# Stepwise mutation of a nanobody against a beta-helix protein

The target is a right-handed parallel beta-helix repeat-containing protein from an unclassified Haladaptatus.

Target sequence, possibly a single domain: MISSPGTYHITQDIQGGQLAKSCITINASHVTLNGRDHIIIGRGVTDSTAILIQNRMGITDVSVNSVRIRRWNRGVHIVNASQVTVQNVDAWLNAEGVTVWNSSEIKIVGGRLTRNLIGLVVDDSSSQIAVSKAHIEQNQINVDWAYNRSETKTTSNS

Starting nanobody, numbered sequentially along the chain: QVQLQESGGGLVQPGGSLRLSCAASGSTSRIYAVGWYRQAPGKQRELVAAILKSGNIYYADSVKGRFTISRDNAKNTVYLQMNSLKPEDTAVYYCTAKSFGDLRDYWGQGTQVTVSS

Folding the sequences together gives this model.
């Protein structure tokens, strides 16, 4: 668990995945996680999360960089957060690549979300979601804005 | 927080039809996806179909054109209409739900579907 501000590095590949558990939990603001191109590989277990960004009191200013994620229920799960950057993250063979709930100012920059069930999931309370230079392709569903498809909403402030 | 109850399984001849139901109760407002997995003896679970709150729908290639997933929001119930059933569709079918803010997905207890002469 990363529970204080700072820059953190993944220094070796990680094998994980327990039922209803996260491999890496970020519950502090002002955190930089550098994956250094290491892989976080799960066991395909339902309810597993590779990287969780969550604190009940909210989180701001977090970046997750240069990490490879496969075989998780959720690759990167962003909860109650703002000013989050997911940069050069490769996620494949997960149920969800990146899942965003009740969050704002989320940037997904570079990287590849491919061959997941859903590449990117964003709930309708989240806003200011920017995707640039990222390949979100070859998923069963590339991007899902979790609201009725008959609505014309794209982004909202909440 | 969320309870899922499957129904509608049973024994059916090849070419027959069944309709599975998955009723959700409890704290359902944050559910964004409901799906059906199946597991045959000696095999890994496989996702068969899913319907997202957005209306997006997924089907596995092995069931496209034969199965239809739908939902009734007033009843908090998702259906899997299974037509043209084959012996290889024999499995325990599980309803699952994904909810925002929860680390884990929710699962029903499963309902047996047997396709045999």

All structures and binding outcomes here are computational predictions, not measurements.

## 1. Position 99

Mutating S to H at position 99, in CDR3, lowers computed binding, so the starting design remains the parent. The serine only grazes target R74, and the histidine variant cannot be placed on the target with confidence. The contacts therefore leave the loss unexplained.

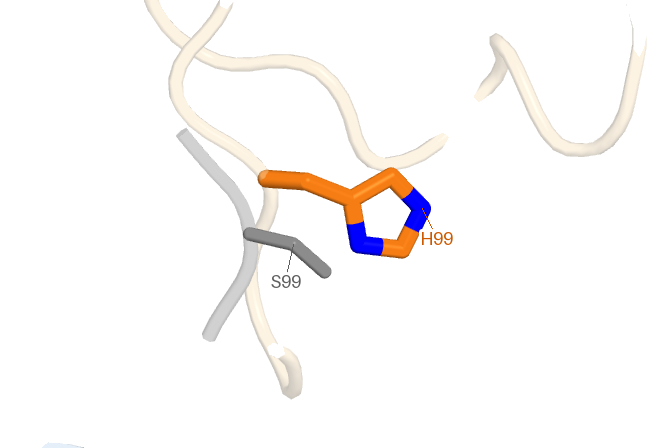
S to H at position 99, with the old side chain gray and the new one orange; target residues, otherwise blue, are too distant to be drawn. Here and below, any dashes link polar atoms that lie close in one sampled model; some don't hold up in repeat predictions, and the text doesn't count them.

## 2. Positions 55 and 103

With G to K at position 55 in CDR2 and L to I at position 103 in CDR3, the nanobody is predicted to bind far more weakly. In the parent, G55 lies at the edge of contact with target R149, while L103 rests against target L52 and hydrogen bonds through its backbone to target R74. The variant has no reliable pose. Losing glycine's flexibility or adding a branch near the backbone could each disturb a loop, but their effects cannot be separated. Neither mutation is kept.

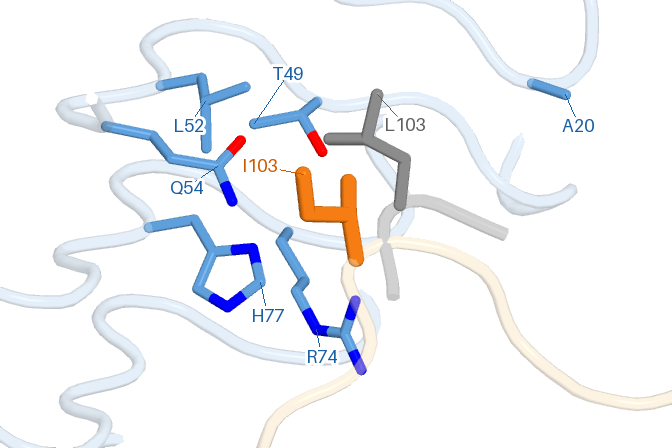
L to I at position 103, with target residues including L52, Q54, R74 and H77.

## 3. Positions 104 and 105

This step combines R to K at position 104 with D to N at position 105, both in CDR3, and computed binding goes up. Binder R104 lies against target A20 and D47, whereas K104 merely brushes D47. Binder D105 forms a salt bridge with target R74 and a backbone hydrogen bond to D47, but also brings its negative charge close to that aspartate. N105 gives up these interactions, retains the hydrogen bond to target N73 and adds one to the backbone of target T46.

Relief of charge repulsion is a plausible cause, although neither mutation is tested alone. The double mutant becomes the parent.

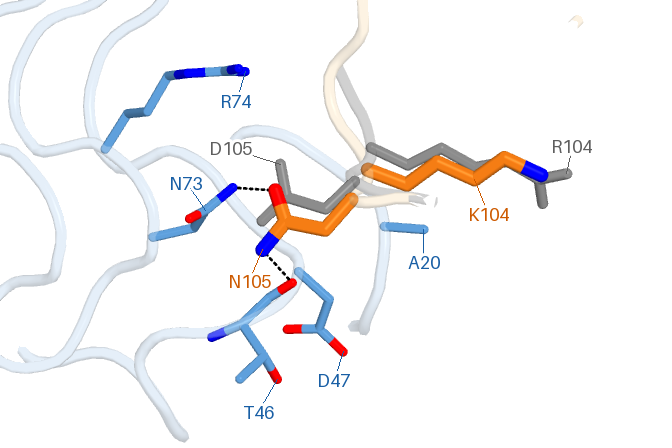
R to K at position 104 and D to N at position 105, with target A20, T46, D47, N73 and R74.

## 4. Position 104

Changing K to D at position 104 gives a design predicted to bind more tightly. In place of the lysine's marginal contact with target D47, the aspartate forms a salt bridge with target K21. Binder N105 loses its hydrogen bond to the target T46 backbone, but the new charge pair appears to outweigh that cost. D104 is carried forward.

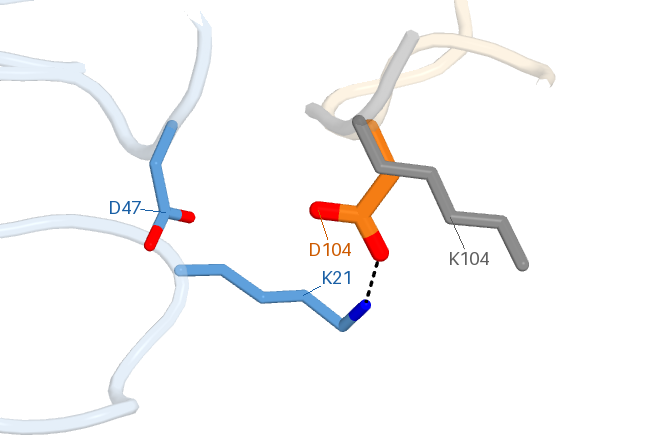
K to D at position 104, with target K21 and D47.

## 5. Positions 32 and 104

When Y to L at position 32 in CDR1 accompanies D to N at position 104, computed binding falls sharply. The parent's Y32 hydrogen bonds to target R74 and E96 and packs against E96 and V121, while its D104 pairs with target K21. No dependable pose emerges for the variant. Leucine lacks the tyrosine hydroxyl and asparagine lacks the charge, so either mutation could be responsible, and both are discarded.

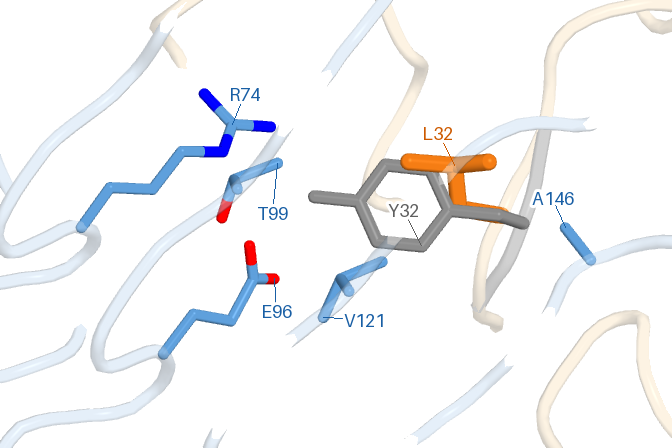
Y to L at position 32, with the variant laid onto the parent's pose beside target R74, E96, T99, V121 and A146.

## 6. Position 99

The variant carrying S to T at position 99 is predicted to bind much more weakly, and the parent stands. Where serine scarcely reaches target R74, threonine makes a backbone hydrogen bond to it, and binder N105 regains its bond to the target T46 backbone. These gains do not explain the result. Since histidine also fares poorly here, the loop may have little tolerance for anything larger than serine.

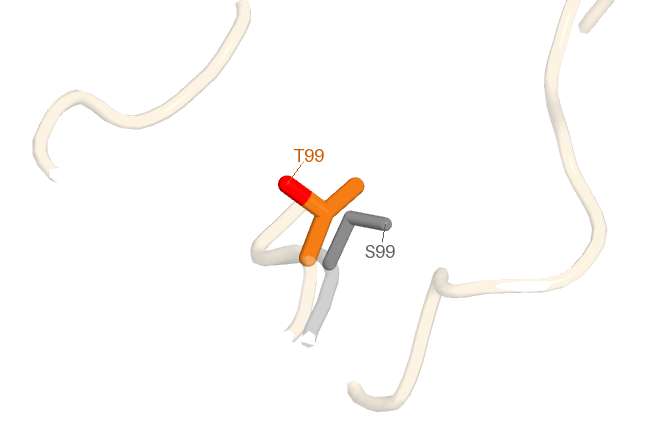
S to T at position 99, with no target residue near enough to be drawn.

## 7. Position 33

Mutating A to F at position 33, in CDR1, raises computed binding. Alanine has no consistent contact with the target, whereas the phenylalanine ring reaches target L117, which binder L47 and Y58 also touch. Covering this nonpolar side chain more fully probably accounts for the gain, even though binder K98 no longer packs against target E96. F33 joins the parent.

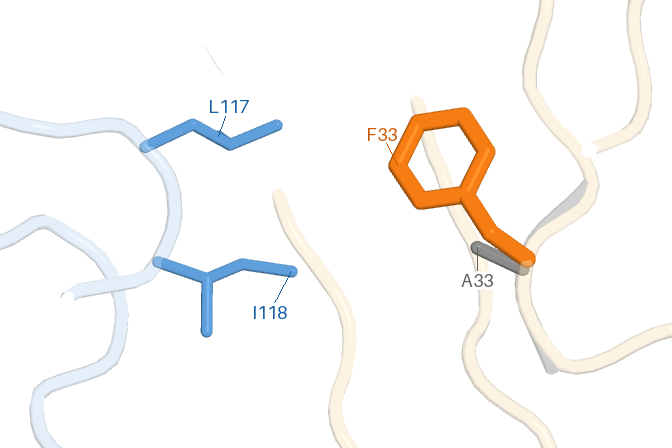
A to F at position 33, with target L117 and I118.

## 8. Position 30

After R to K at position 30, in CDR1, computed binding is essentially unchanged. Both side chains lie against target W101, suggesting that either long, positively charged residue can serve beside the indole ring. The parent retains arginine.

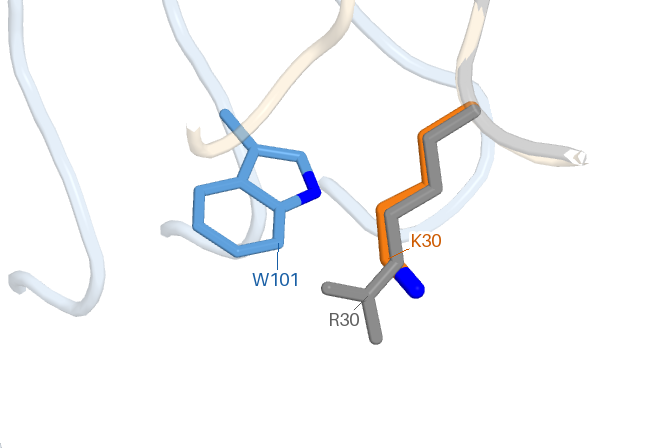
R to K at position 30, with target W101.

## 9. Position 54

With S to W at position 54, in CDR2, computed binding drops steeply. The serine hydrogen bonds to target D144 and sits against A146. Tryptophan spreads over target V122, D123, D124, D144, W145 and A146, but the hydrogen bond disappears and binder F100 loses contact with A146. A bulky ring among acidic residues seems a poor exchange for a well-placed hydroxyl, and serine stays.

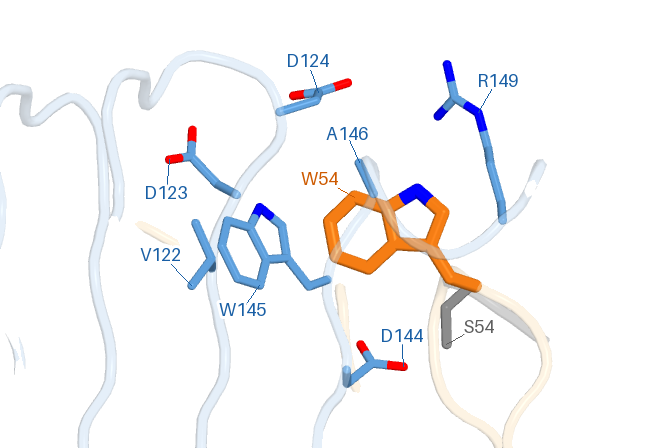
S to W at position 54, with target V122, D123, D124, D144, W145, A146 and R149.

## 10. Position 54

The mutation S to N at position 54 yields a nanobody predicted to bind more weakly. Asparagine preserves the hydrogen bond to target D144 and adds one to the backbone of target W145. However, it no longer packs against target A146, and binder N56 loses its own bond to D144. Even a modestly larger polar residue may upset the arrangement around this aspartate. The parent is unchanged.

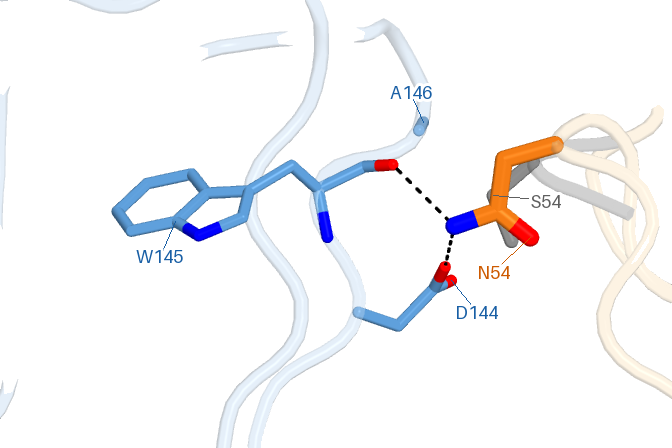
S to N at position 54, with target D144, W145 and A146.

## 11. Position 105

On changing N to I at position 105, computed binding goes down. Isoleucine packs against target T46 and N73 but cannot reproduce the asparagine's hydrogen bond to N73. Elsewhere, binder L52 loses contact with target I141. Nonpolar packing apparently does not replace the hydrogen bond at this polar site, and N105 is retained.

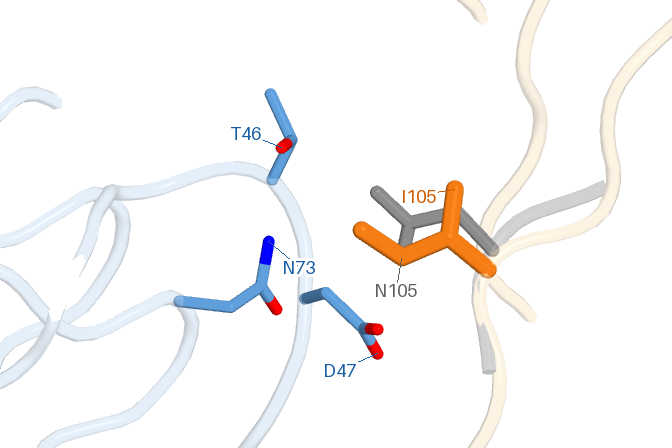
N to I at position 105, with target T46, D47 and N73.

## 12. Position 58

The design with Y to H at position 58, in CDR2, is predicted to bind about as tightly as the parent. Both rings rest on target L117 and Q140, and histidine adds a hydrogen bond to Q140. The shared packing may be what matters, since a new hydrogen bond often just replaces one to water. Tyrosine remains.

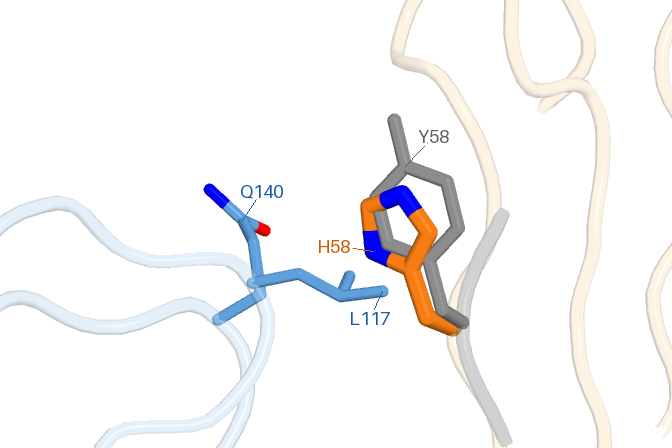
Y to H at position 58, with target L117 and Q140.

## 13. Position 105

Mutating N to Y at position 105 causes a large fall in computed binding. The hydrogen bond to target N73 is lost, and the tyrosine lies instead against target L117. Binder Y37 also leaves target T46, and binder L103 loses its backbone bond to target R74. These wider changes suggest that the ring fits only if the nanobody shifts on the target. The mutation is dropped.

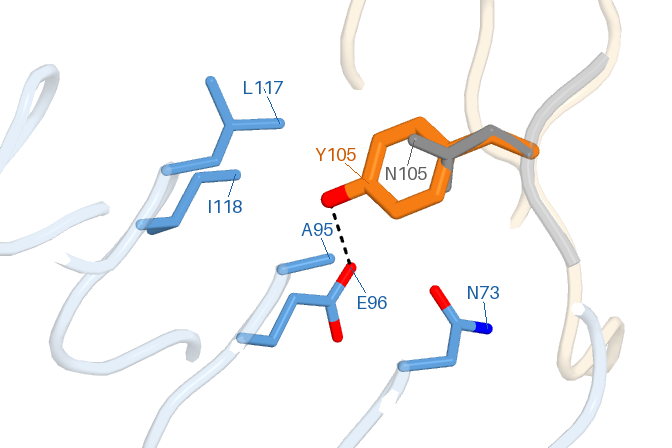
N to Y at position 105, with the parent laid onto the new pose beside target N73, A95, E96, L117 and I118.

## 14. Positions 54 and 104

Together, S to A at position 54 and D to E at position 104 weaken predicted binding. Alanine loses the serine's hydrogen bond to target D144 and its packing on A146, only skimming D144 and W145, and binder F100 also loses contact with A146. Glutamate keeps the salt bridge to target K21, though without the aspartate's packing against it. The missing hydroxyl would fit the other results at position 54, but this step does not isolate it. Neither mutation is adopted.

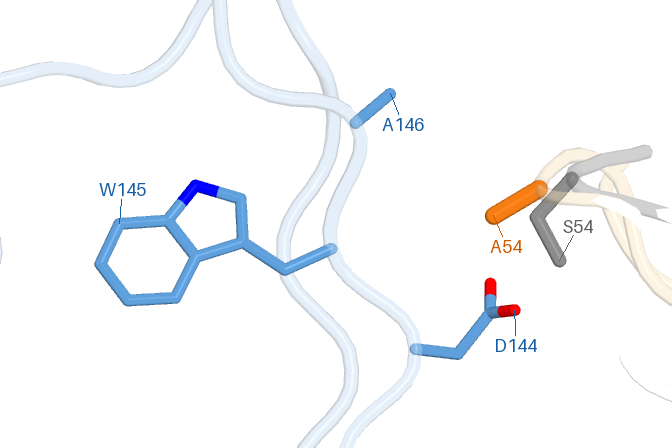
S to A at position 54, with target D144, W145 and A146.

## 15. Position 101

With G to W at position 101, in CDR3, the design is predicted to bind more weakly. The glycine makes only glancing contact with the target's own W101. The new tryptophan packs against target Q54, R56, V79 and W101 and forms a backbone hydrogen bond to Q54. Binder S99 and F100 gain backbone bonds to target R74 and H77, respectively, and F100 gains packing on target T99, while binder L52 loses target I141.

The richer contacts do not account for the decline, which may reflect a loop shape that favors glycine. The parent keeps G101.

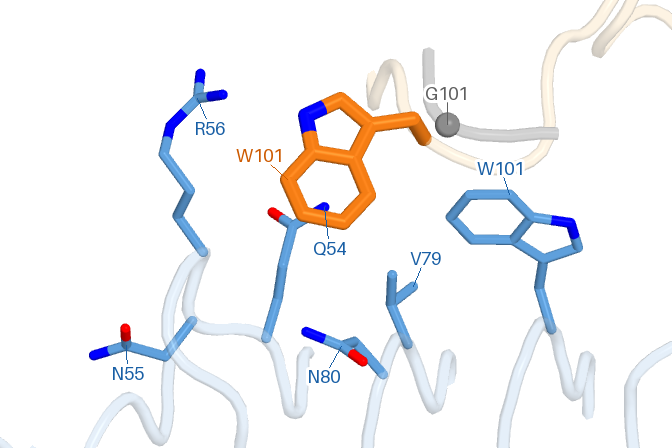
G to W at binder position 101, with target Q54, N55, R56, V79, N80 and W101.

## 16. Position 53

Changing K to L at position 53, in CDR2, leaves computed binding about level. Each residue packs against target Y147, which suggests that the contact relies on the hydrocarbon portion of the side chain more than on charge. Lysine stays in the parent.

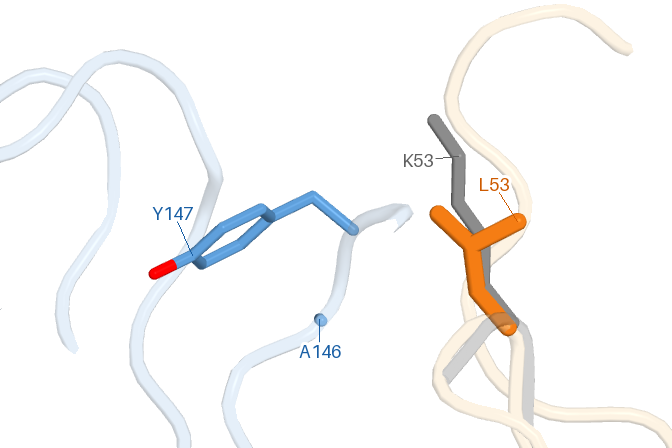
K to L at position 53, with target A146 and Y147.

## The resulting design

The best design is the parent established in step 7, and it is predicted to bind far more tightly than the starting nanobody, with a confidently modelled interface. Its net mutations are A to F at position 33, R to D at position 104 and D to N at position 105.

Final sequence: QVQLQESGGGLVQPGGSLRLSCAASGSTSRIYFVGWYRQAPGKQRELVAAILKSGNIYYADSVKGRFTISRDNAKNTVYLQMNSLKPEDTAVYYCTAKSFGDLDNYWGQGTQVTVSS

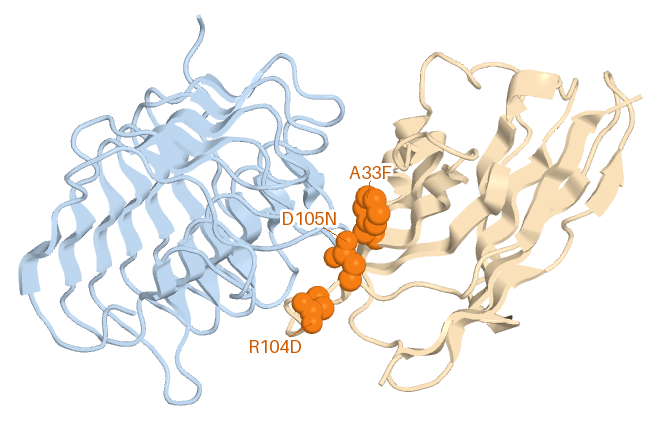
The whole final complex, with the target pale blue, the binder pale orange and the side chains that differ from the start as orange spheres.

## What the predictions favor

In CDR3, the predictions favor an acidic residue at position 104 to pair with target K21, and a compact, neutral hydrogen-bonding residue at 105 to meet target N73. The modelled interface also uses binder Y32 and K98 to engage target E96, with Y32 and the backbone of binder residues 102 and 103 holding target R74. Binder F100 covers target W101 and V121, although neither it nor K98 is tested by mutation.

Around target L117, the predictions favor an aromatic residue at binder position 33, supported by a ring at 58. At target D144 they favor a small hydroxyl-bearing residue at binder position 54, alongside binder N56. Positions 30, 53 and 58 each tolerate a replacement that preserves their packing.

The predictions argue against larger side chains at binder positions 54, 99 and 101, and against hydrophobic or aromatic ones at 105. Added contact alone is a poor guide on this target, where computed binding goes up with matched charges and with nonpolar packing that leaves the central hydrogen bonds intact.